Substitutions in a minibinder against a YCII-related domain-containing protein

A phenylalanine on a helix marks the binding site of the target, a YCII-related domain-containing protein. Around it lie an isoleucine, a histidine and charged side chains, with a second helix and its adjoining loop nearby. Every structure and effect described here is predicted, and none comes from measurement.

Target sequence: MYVVSLTYKVPEEIVDFHLKAHVAWLQDAFDQGVFIVAGRKIPRTGALLLSNADRALLDAALVKDPFYVNGVAEFEVMEFHANRVAPGYENLLDS

Starting binder, 63 residues in three helices: SFDEEIEELIRRLKTEESLRKALEYFELMLERARRGELGPGAPTEEEAEEIISAIRRARAARQ

Folding the sequences together gives this model.
Amino acid sequence: MYVVSLTYKVPEEIVDFHLKAHVAWLQDAFDQGVFIVAGRKIPRTGALLLSNADRALLDAALVKDPFYVNGVAEFEVMEFHANRVAPGYENLLDS
Amino acid sequence: SFDEEIEELIRRLKTEESLRKALEYFELMLERARRGELGPGAPTEEEAEEIISAIRRARAARQ
């Protein structure tokens, strides 16, 4: 399972300039099953994405993000094993 | 409209630091557009030139 951390490297106004394109890309990535959670950091310094897709599928999606393409955010990908889940979340277990 | 998006952008760039950073960013986007390096959400050459001009006018007006 992957956690993707986006850290903005441009002012918030530039982030917002690209926001519509980013949201469209994000919706498409969700529709393809790439991500299971997306949210903004608090405070608004970036975003976090959670994915249980294969790394190749994840990387193929990330290089198309308008925030990546237009130099809006720096991307960090962390892998972990989903060894334990709360009841009702068994589909997230690493298999 | 694009003109309304520029006006909103300029209105939100309230400090000299934010204007300078935005100018640097859109100058880079202009160079990329001129090389044909267009991607999702990237401004066209004409759009980048228009944004840069608006930022420069705002910097001059606030000095």

In the starting model, the binder's first helix lies against target E13, its second covers target I14 and F17, and its third adds I51 against target F17. The loop after the second helix meets target V69 and N70. Each trial makes substitutions in the parent, the best binder so far. Target residues are marked as such, and all others belong to the binder.

Trial 1. L13V and A42G alter two loop residues: L13 rests against target E13, and A42 grazes target N70. Placed in the parent, the pair shifts predicted binding very unfavorably. V13 still meets target E13 and G42 brushes target H18 and N70, but packing is lost between R12 and target E13 and between P40 and target P66. Either smaller residue may loosen its loop.

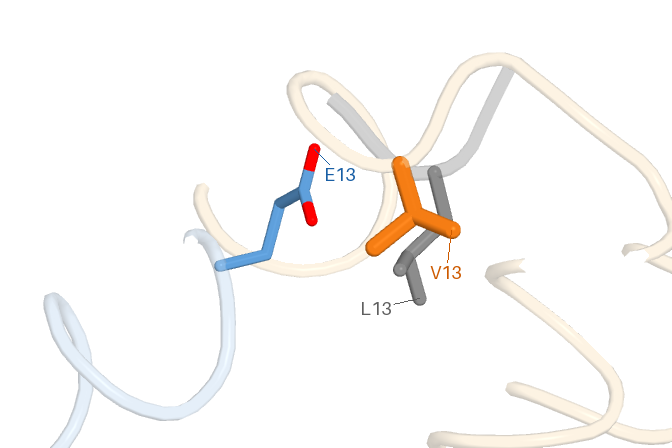
L13V beside target E13, with the old side chain gray, the new one orange and target residues blue. These views use one predicted model apiece and draw its polar contacts as dashes; the text counts only contacts that most of the models share.

Trial 2. Y25T and F26Y change the second helix. Y25 lies against target V10 and I14 and hydrogen-bonds to target H18 and the backbone of target N70, while F26 contacts target I14 and F17. Versus the parent, the variant is predicted to bind far worse. It has no reliable placement on the target. Threonine is probably too short to replace tyrosine, and a hydroxyl at position 26 may suit the nonpolar patch poorly.

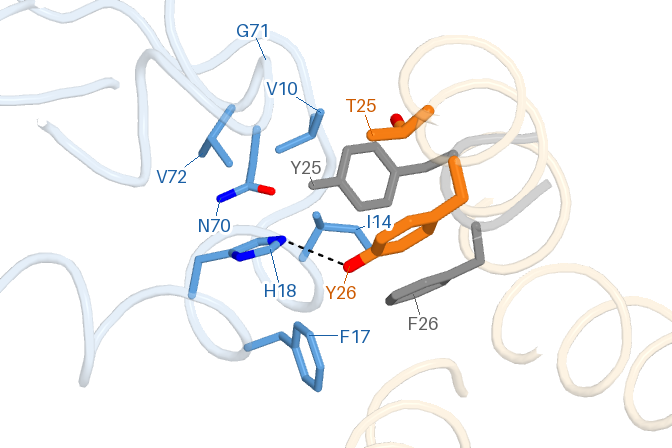
Y25T and F26Y with target V10, I14, F17, H18 and N70.

Trial 3. L9E, Y25L and F26L replace a first-helix leucine that touches target E13 and both rings flanking target I14. The binder bearing them is expected to engage the target much less tightly than the parent does. No dependable complex emerges. Glutamate could repel target E13, while the new leucines offer less surface than the rings and no side-chain hydrogen bonds.

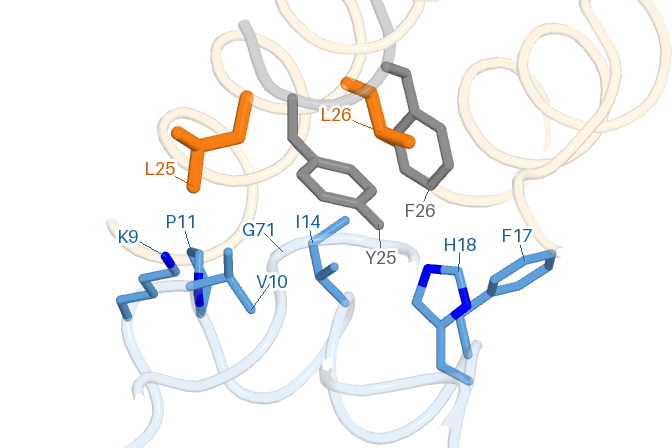
Y25L and F26L with target V10, I14, F17 and H18.

Trial 4. Y25Q replaces the tyrosine linking target H18 and N70. P40H replaces a loop proline that contacts target P66 and V69 and hydrogen-bonds through its backbone to target N70. Introducing both greatly decreases predicted affinity. The binding mode becomes uncertain, perhaps because glutamine cannot pack like a ring or because the loop needs proline's stiffness.

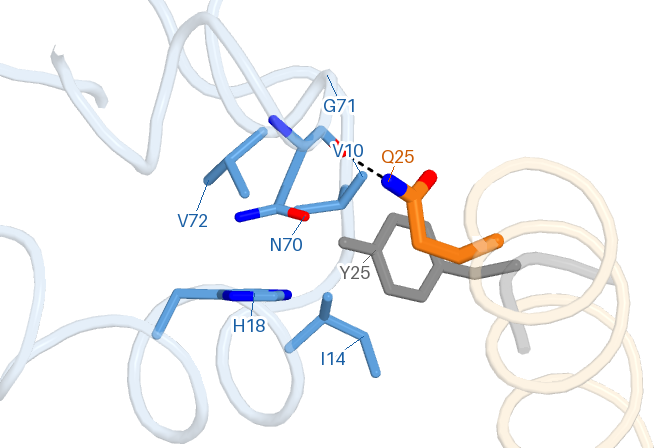
Y25Q among target V10, I14, H18 and N70.

Trial 5. L13R puts a positive charge where the loop leucine touches target E13. In the parent, it moves computed binding sharply in the unfavorable direction. Although a salt bridge might seem available, the binder finds no convincing position. The leucine's compact, nonpolar shape may matter more than a complementary charge.

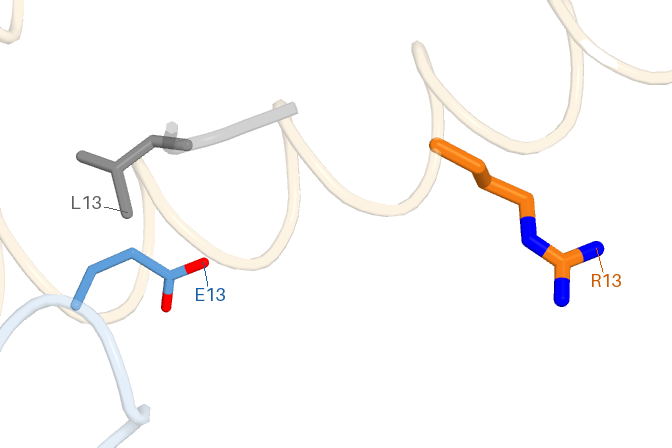
L13R laid onto the parent's pose, beside target E13.

Trial 6. R32P replaces a second-helix arginine that hydrogen-bonds to the backbone of target V69. Compared with the parent, the variant is predicted to bind worse. P32 makes no lasting contact, P40 stops packing against target P66 and V69, and R12 against target E13. Besides removing the hydrogen bond, proline probably distorts the helix leading into the loop.

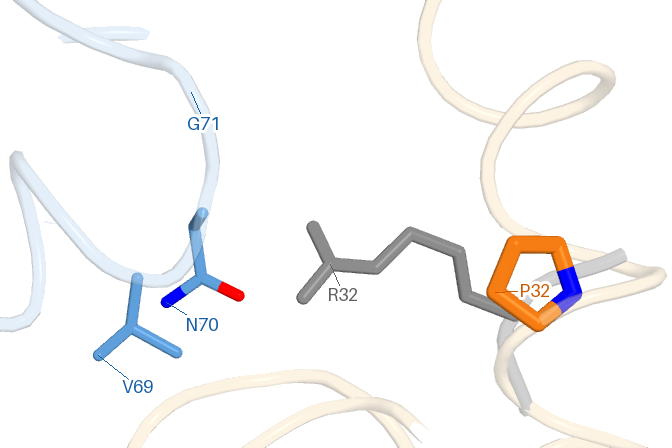
R32P near target V69, N70 and G71.

Trial 7. L9G removes a first-helix side chain that leans on target E13. This binder is modelled as engaging the target far less tightly than the parent does. Its placement is unreliable. The single substitution shows that L9 matters, plausibly both for packing and because glycine destabilizes helices.

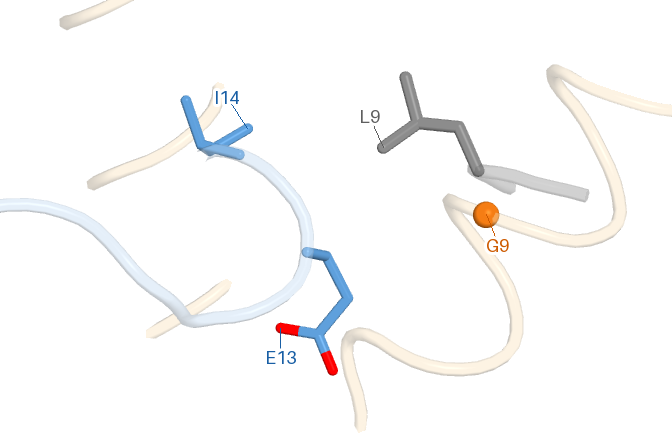
L9G near target E13 and I14.

Trial 8. R12S shortens a first-helix arginine that contacts target E13, packs and forms a salt bridge with target D16, and lies near target R44. Introducing it increases predicted affinity, and the variant becomes the parent. S12 keeps only the contact with target E13. Relief of repulsion from target R44 may outweigh the lost salt bridge.

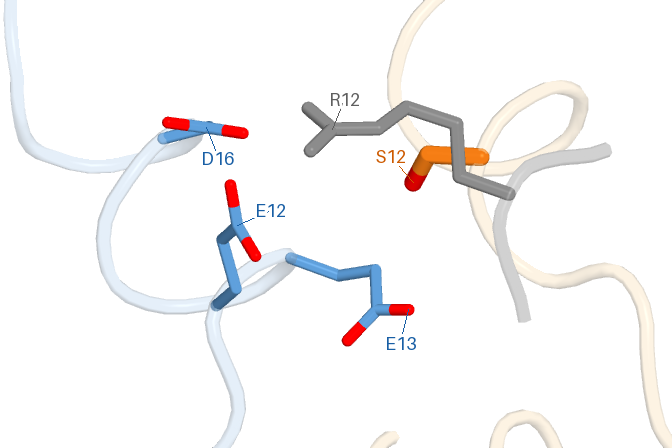
R12S with target E12, E13 and D16.

Trial 9. L9K, M29Y and G39L change the leucine against target E13, a second-helix methionine skimming target N70, and a loop glycine just reaching target V69. Together they shift predicted binding very unfavorably. No trustworthy complex is available to explain this. Losing L9 is a plausible cause given trial 7, but either bulky addition could also interfere.

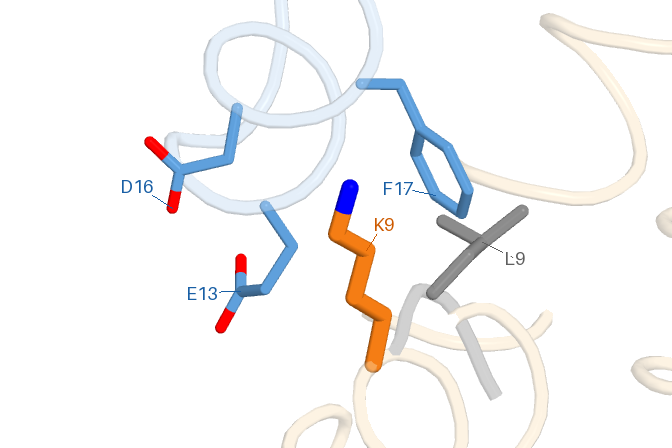
L9K with target E13, D16 and F17.

Trial 10. K21F, Y25E and M29E all lie in the second helix, where K21 contacts target P11, Y25 covers target V10 and I14, and M29 grazes target N70. Versus the parent, computed binding is far worse. The binder has no well-defined position. Putting a carboxylate against nonpolar residues is probably costly, although Y25E cannot be separated from its companions.

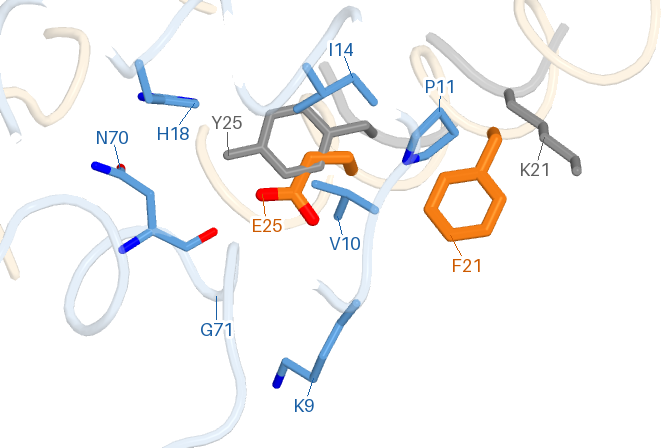
Y25E and K21F with target V10, P11, I14, H18 and N70.

Trial 11. S12T adds a methyl group to the serine against target E13, and A22K lengthens a second-helix alanine that brushes target I14. The resulting binder is expected to hold the target much less tightly than the parent does. K22 contacts target E13 and I14 and forms a salt bridge with the former, but T12 and L13 no longer pack against target E13, nor P40 against target V69. The lysine may gain its contacts by displacing others, or the branched threonine may fit poorly.

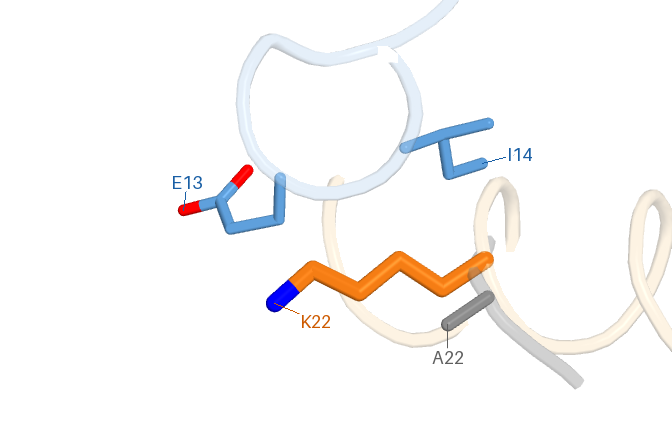
A22K beside target E13 and I14.

Trial 12. S12D, K21I and A22L replace residues that touch target E13, P11 and, lightly, I14, respectively. Introducing them lowers predicted affinity greatly. The model settles on no reliable arrangement. Aspartate could be repelled by target E13 and D16, and leucine may crowd position 22.

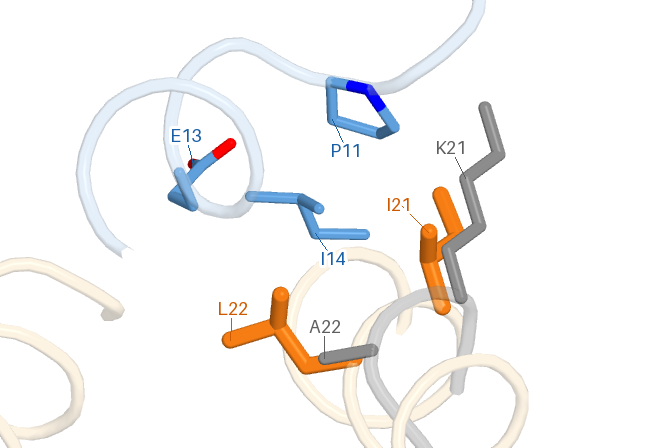
K21I and A22L with target P11, E13 and I14.

Trial 13. G39K gives a side chain to the loop glycine that skims target V69. Placed in the parent, it causes a large unfavorable shift in predicted binding. K39 packs against target V69, while S12 loses its packing with target E13. The loop, with its present sequence, may accommodate lysine only by shifting the binder.

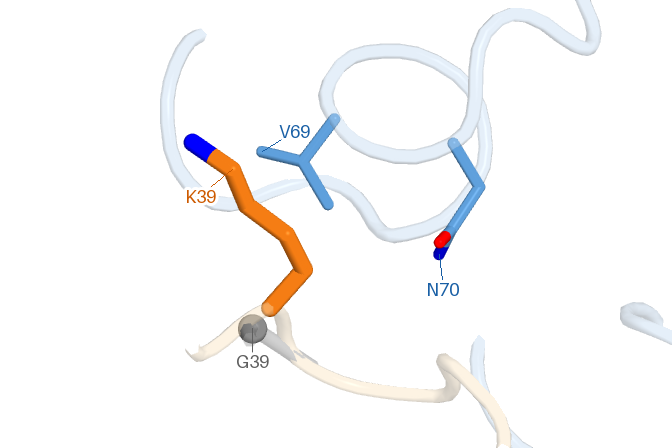
G39K near target V69 and N70.

Trial 14. E5D shortens a first-helix glutamate with no stable target contact, and M29L replaces the methionine grazing target N70. Versus the parent, the pair is predicted to bind better, and both are carried forward. D5 forms a salt bridge with target K20, L9 gains target F17, and L29 still only brushes target N70. R32 loses its hydrogen bond to target V69, and P40 its packing on target V69 and hydrogen bond to target N70. Gains along the first helix seem to outweigh these losses, though neither substitution is tested alone.

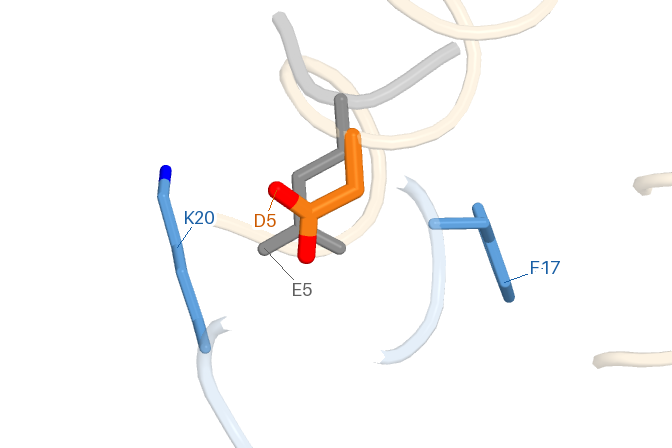
E5D with target F17 and K20.

Trial 15. D5Y and F26I replace the aspartate paired with target K20 and the ring against target I14 and F17. The binder bearing them is predicted to engage the target far less tightly than the parent does. Its position is uncertain. Tyrosine cannot keep the salt bridge, and isoleucine probably fills the ring's space poorly.

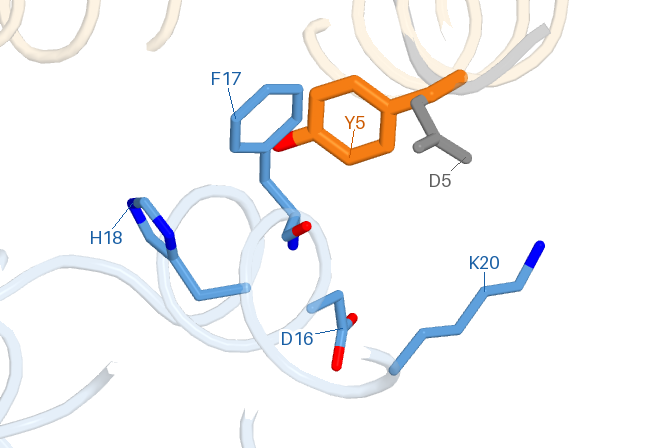
D5Y laid onto the parent's pose, with target D16, F17, H18 and K20.

Trial 16. L38A, G39K and P43L alter the loop, where L38 and G39 lightly touch target V69 and P43 grazes target N70. Introducing all three raises computed affinity, and this variant becomes the parent. A38 has no steady partner, K39 lies against target Y68 and V69, and L43 contacts target H18 while its backbone hydrogen-bonds to target N70. D5 also gains packing with target F17, and A42 with target V69. Since G39K alone is unfavorable in an earlier parent, its effect appears to depend on context. Replacing proline frees a backbone NH and may let the loop settle differently.

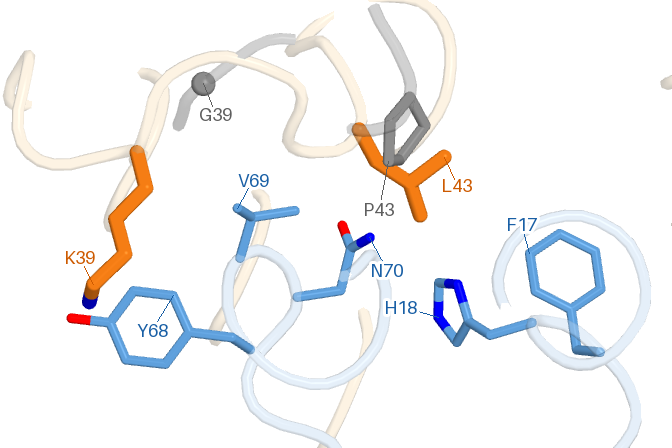
P43L and G39K with target F17, H18, Y68, V69 and N70.

Trial 17. L29R, K39P and E49Q change the leucine brushing target N70, the lysine against target Y68 and V69, and a third-helix glutamate without a stable contact. Placed in the parent, they leave predicted binding about where it was, so the parent is retained. R29 packs against target N70 and hydrogen-bonds to its backbone, P39 keeps only target V69, and Q49 finds no regular partner. The gain and loss may cancel.

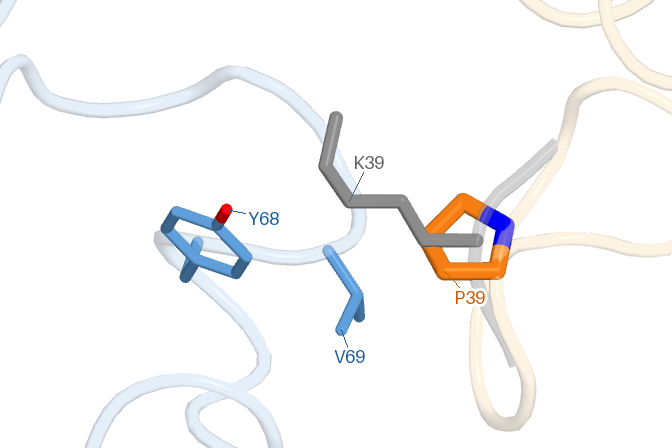
K39P beside target Y68 and V69.

The best design is that of trial 16, which carries E5D, R12S, M29L, L38A, G39K and P43L. Its interface is modelled with confidence, and it is predicted to bind far better than the starting binder.

Final sequence: SFDEDIEELIRSLKTEESLRKALEYFELLLERARRGEAKPGALTEEEAEEIISAIRRARAARQ

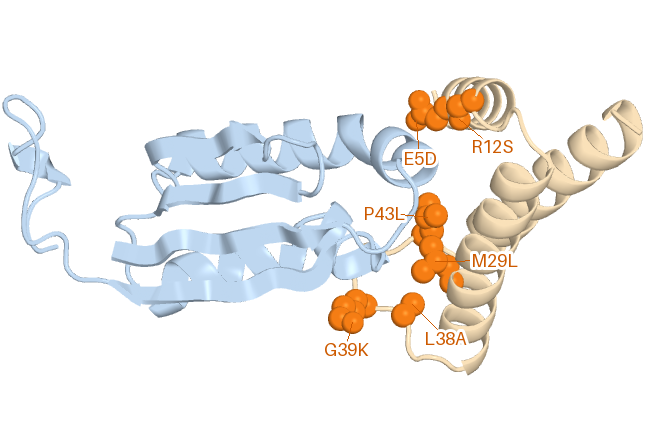
The final complex, with the target pale blue, the binder pale orange and side chains that differ from the start as orange spheres.

Against this target, the predictions favor a nonpolar center, with Y25, F26 and I51 together covering target V10, I14 and F17, and the tyrosine hydrogen-bonding to target H18 and N70. Every variant that replaces Y25 or F26 fares much worse, though always with other substitutions present. Beside target E13, the predictions favor leucines at positions 9 and 13 and a small serine at 12. At the edges of the final model, acidic D5 and E8 pair with target K20, and K21 rests on target P11. L29 is favored in company with D5, and A38, K39 and L43 as a set that brings the loop against target H18, Y68, V69 and N70.

The predictions disfavor glycine at 9, arginine at 13, proline at 32 and, less certainly, large side chains at 22. They also caution against judging a substitution by one new contact, since added packing or a new salt bridge can come with losses elsewhere in the interface.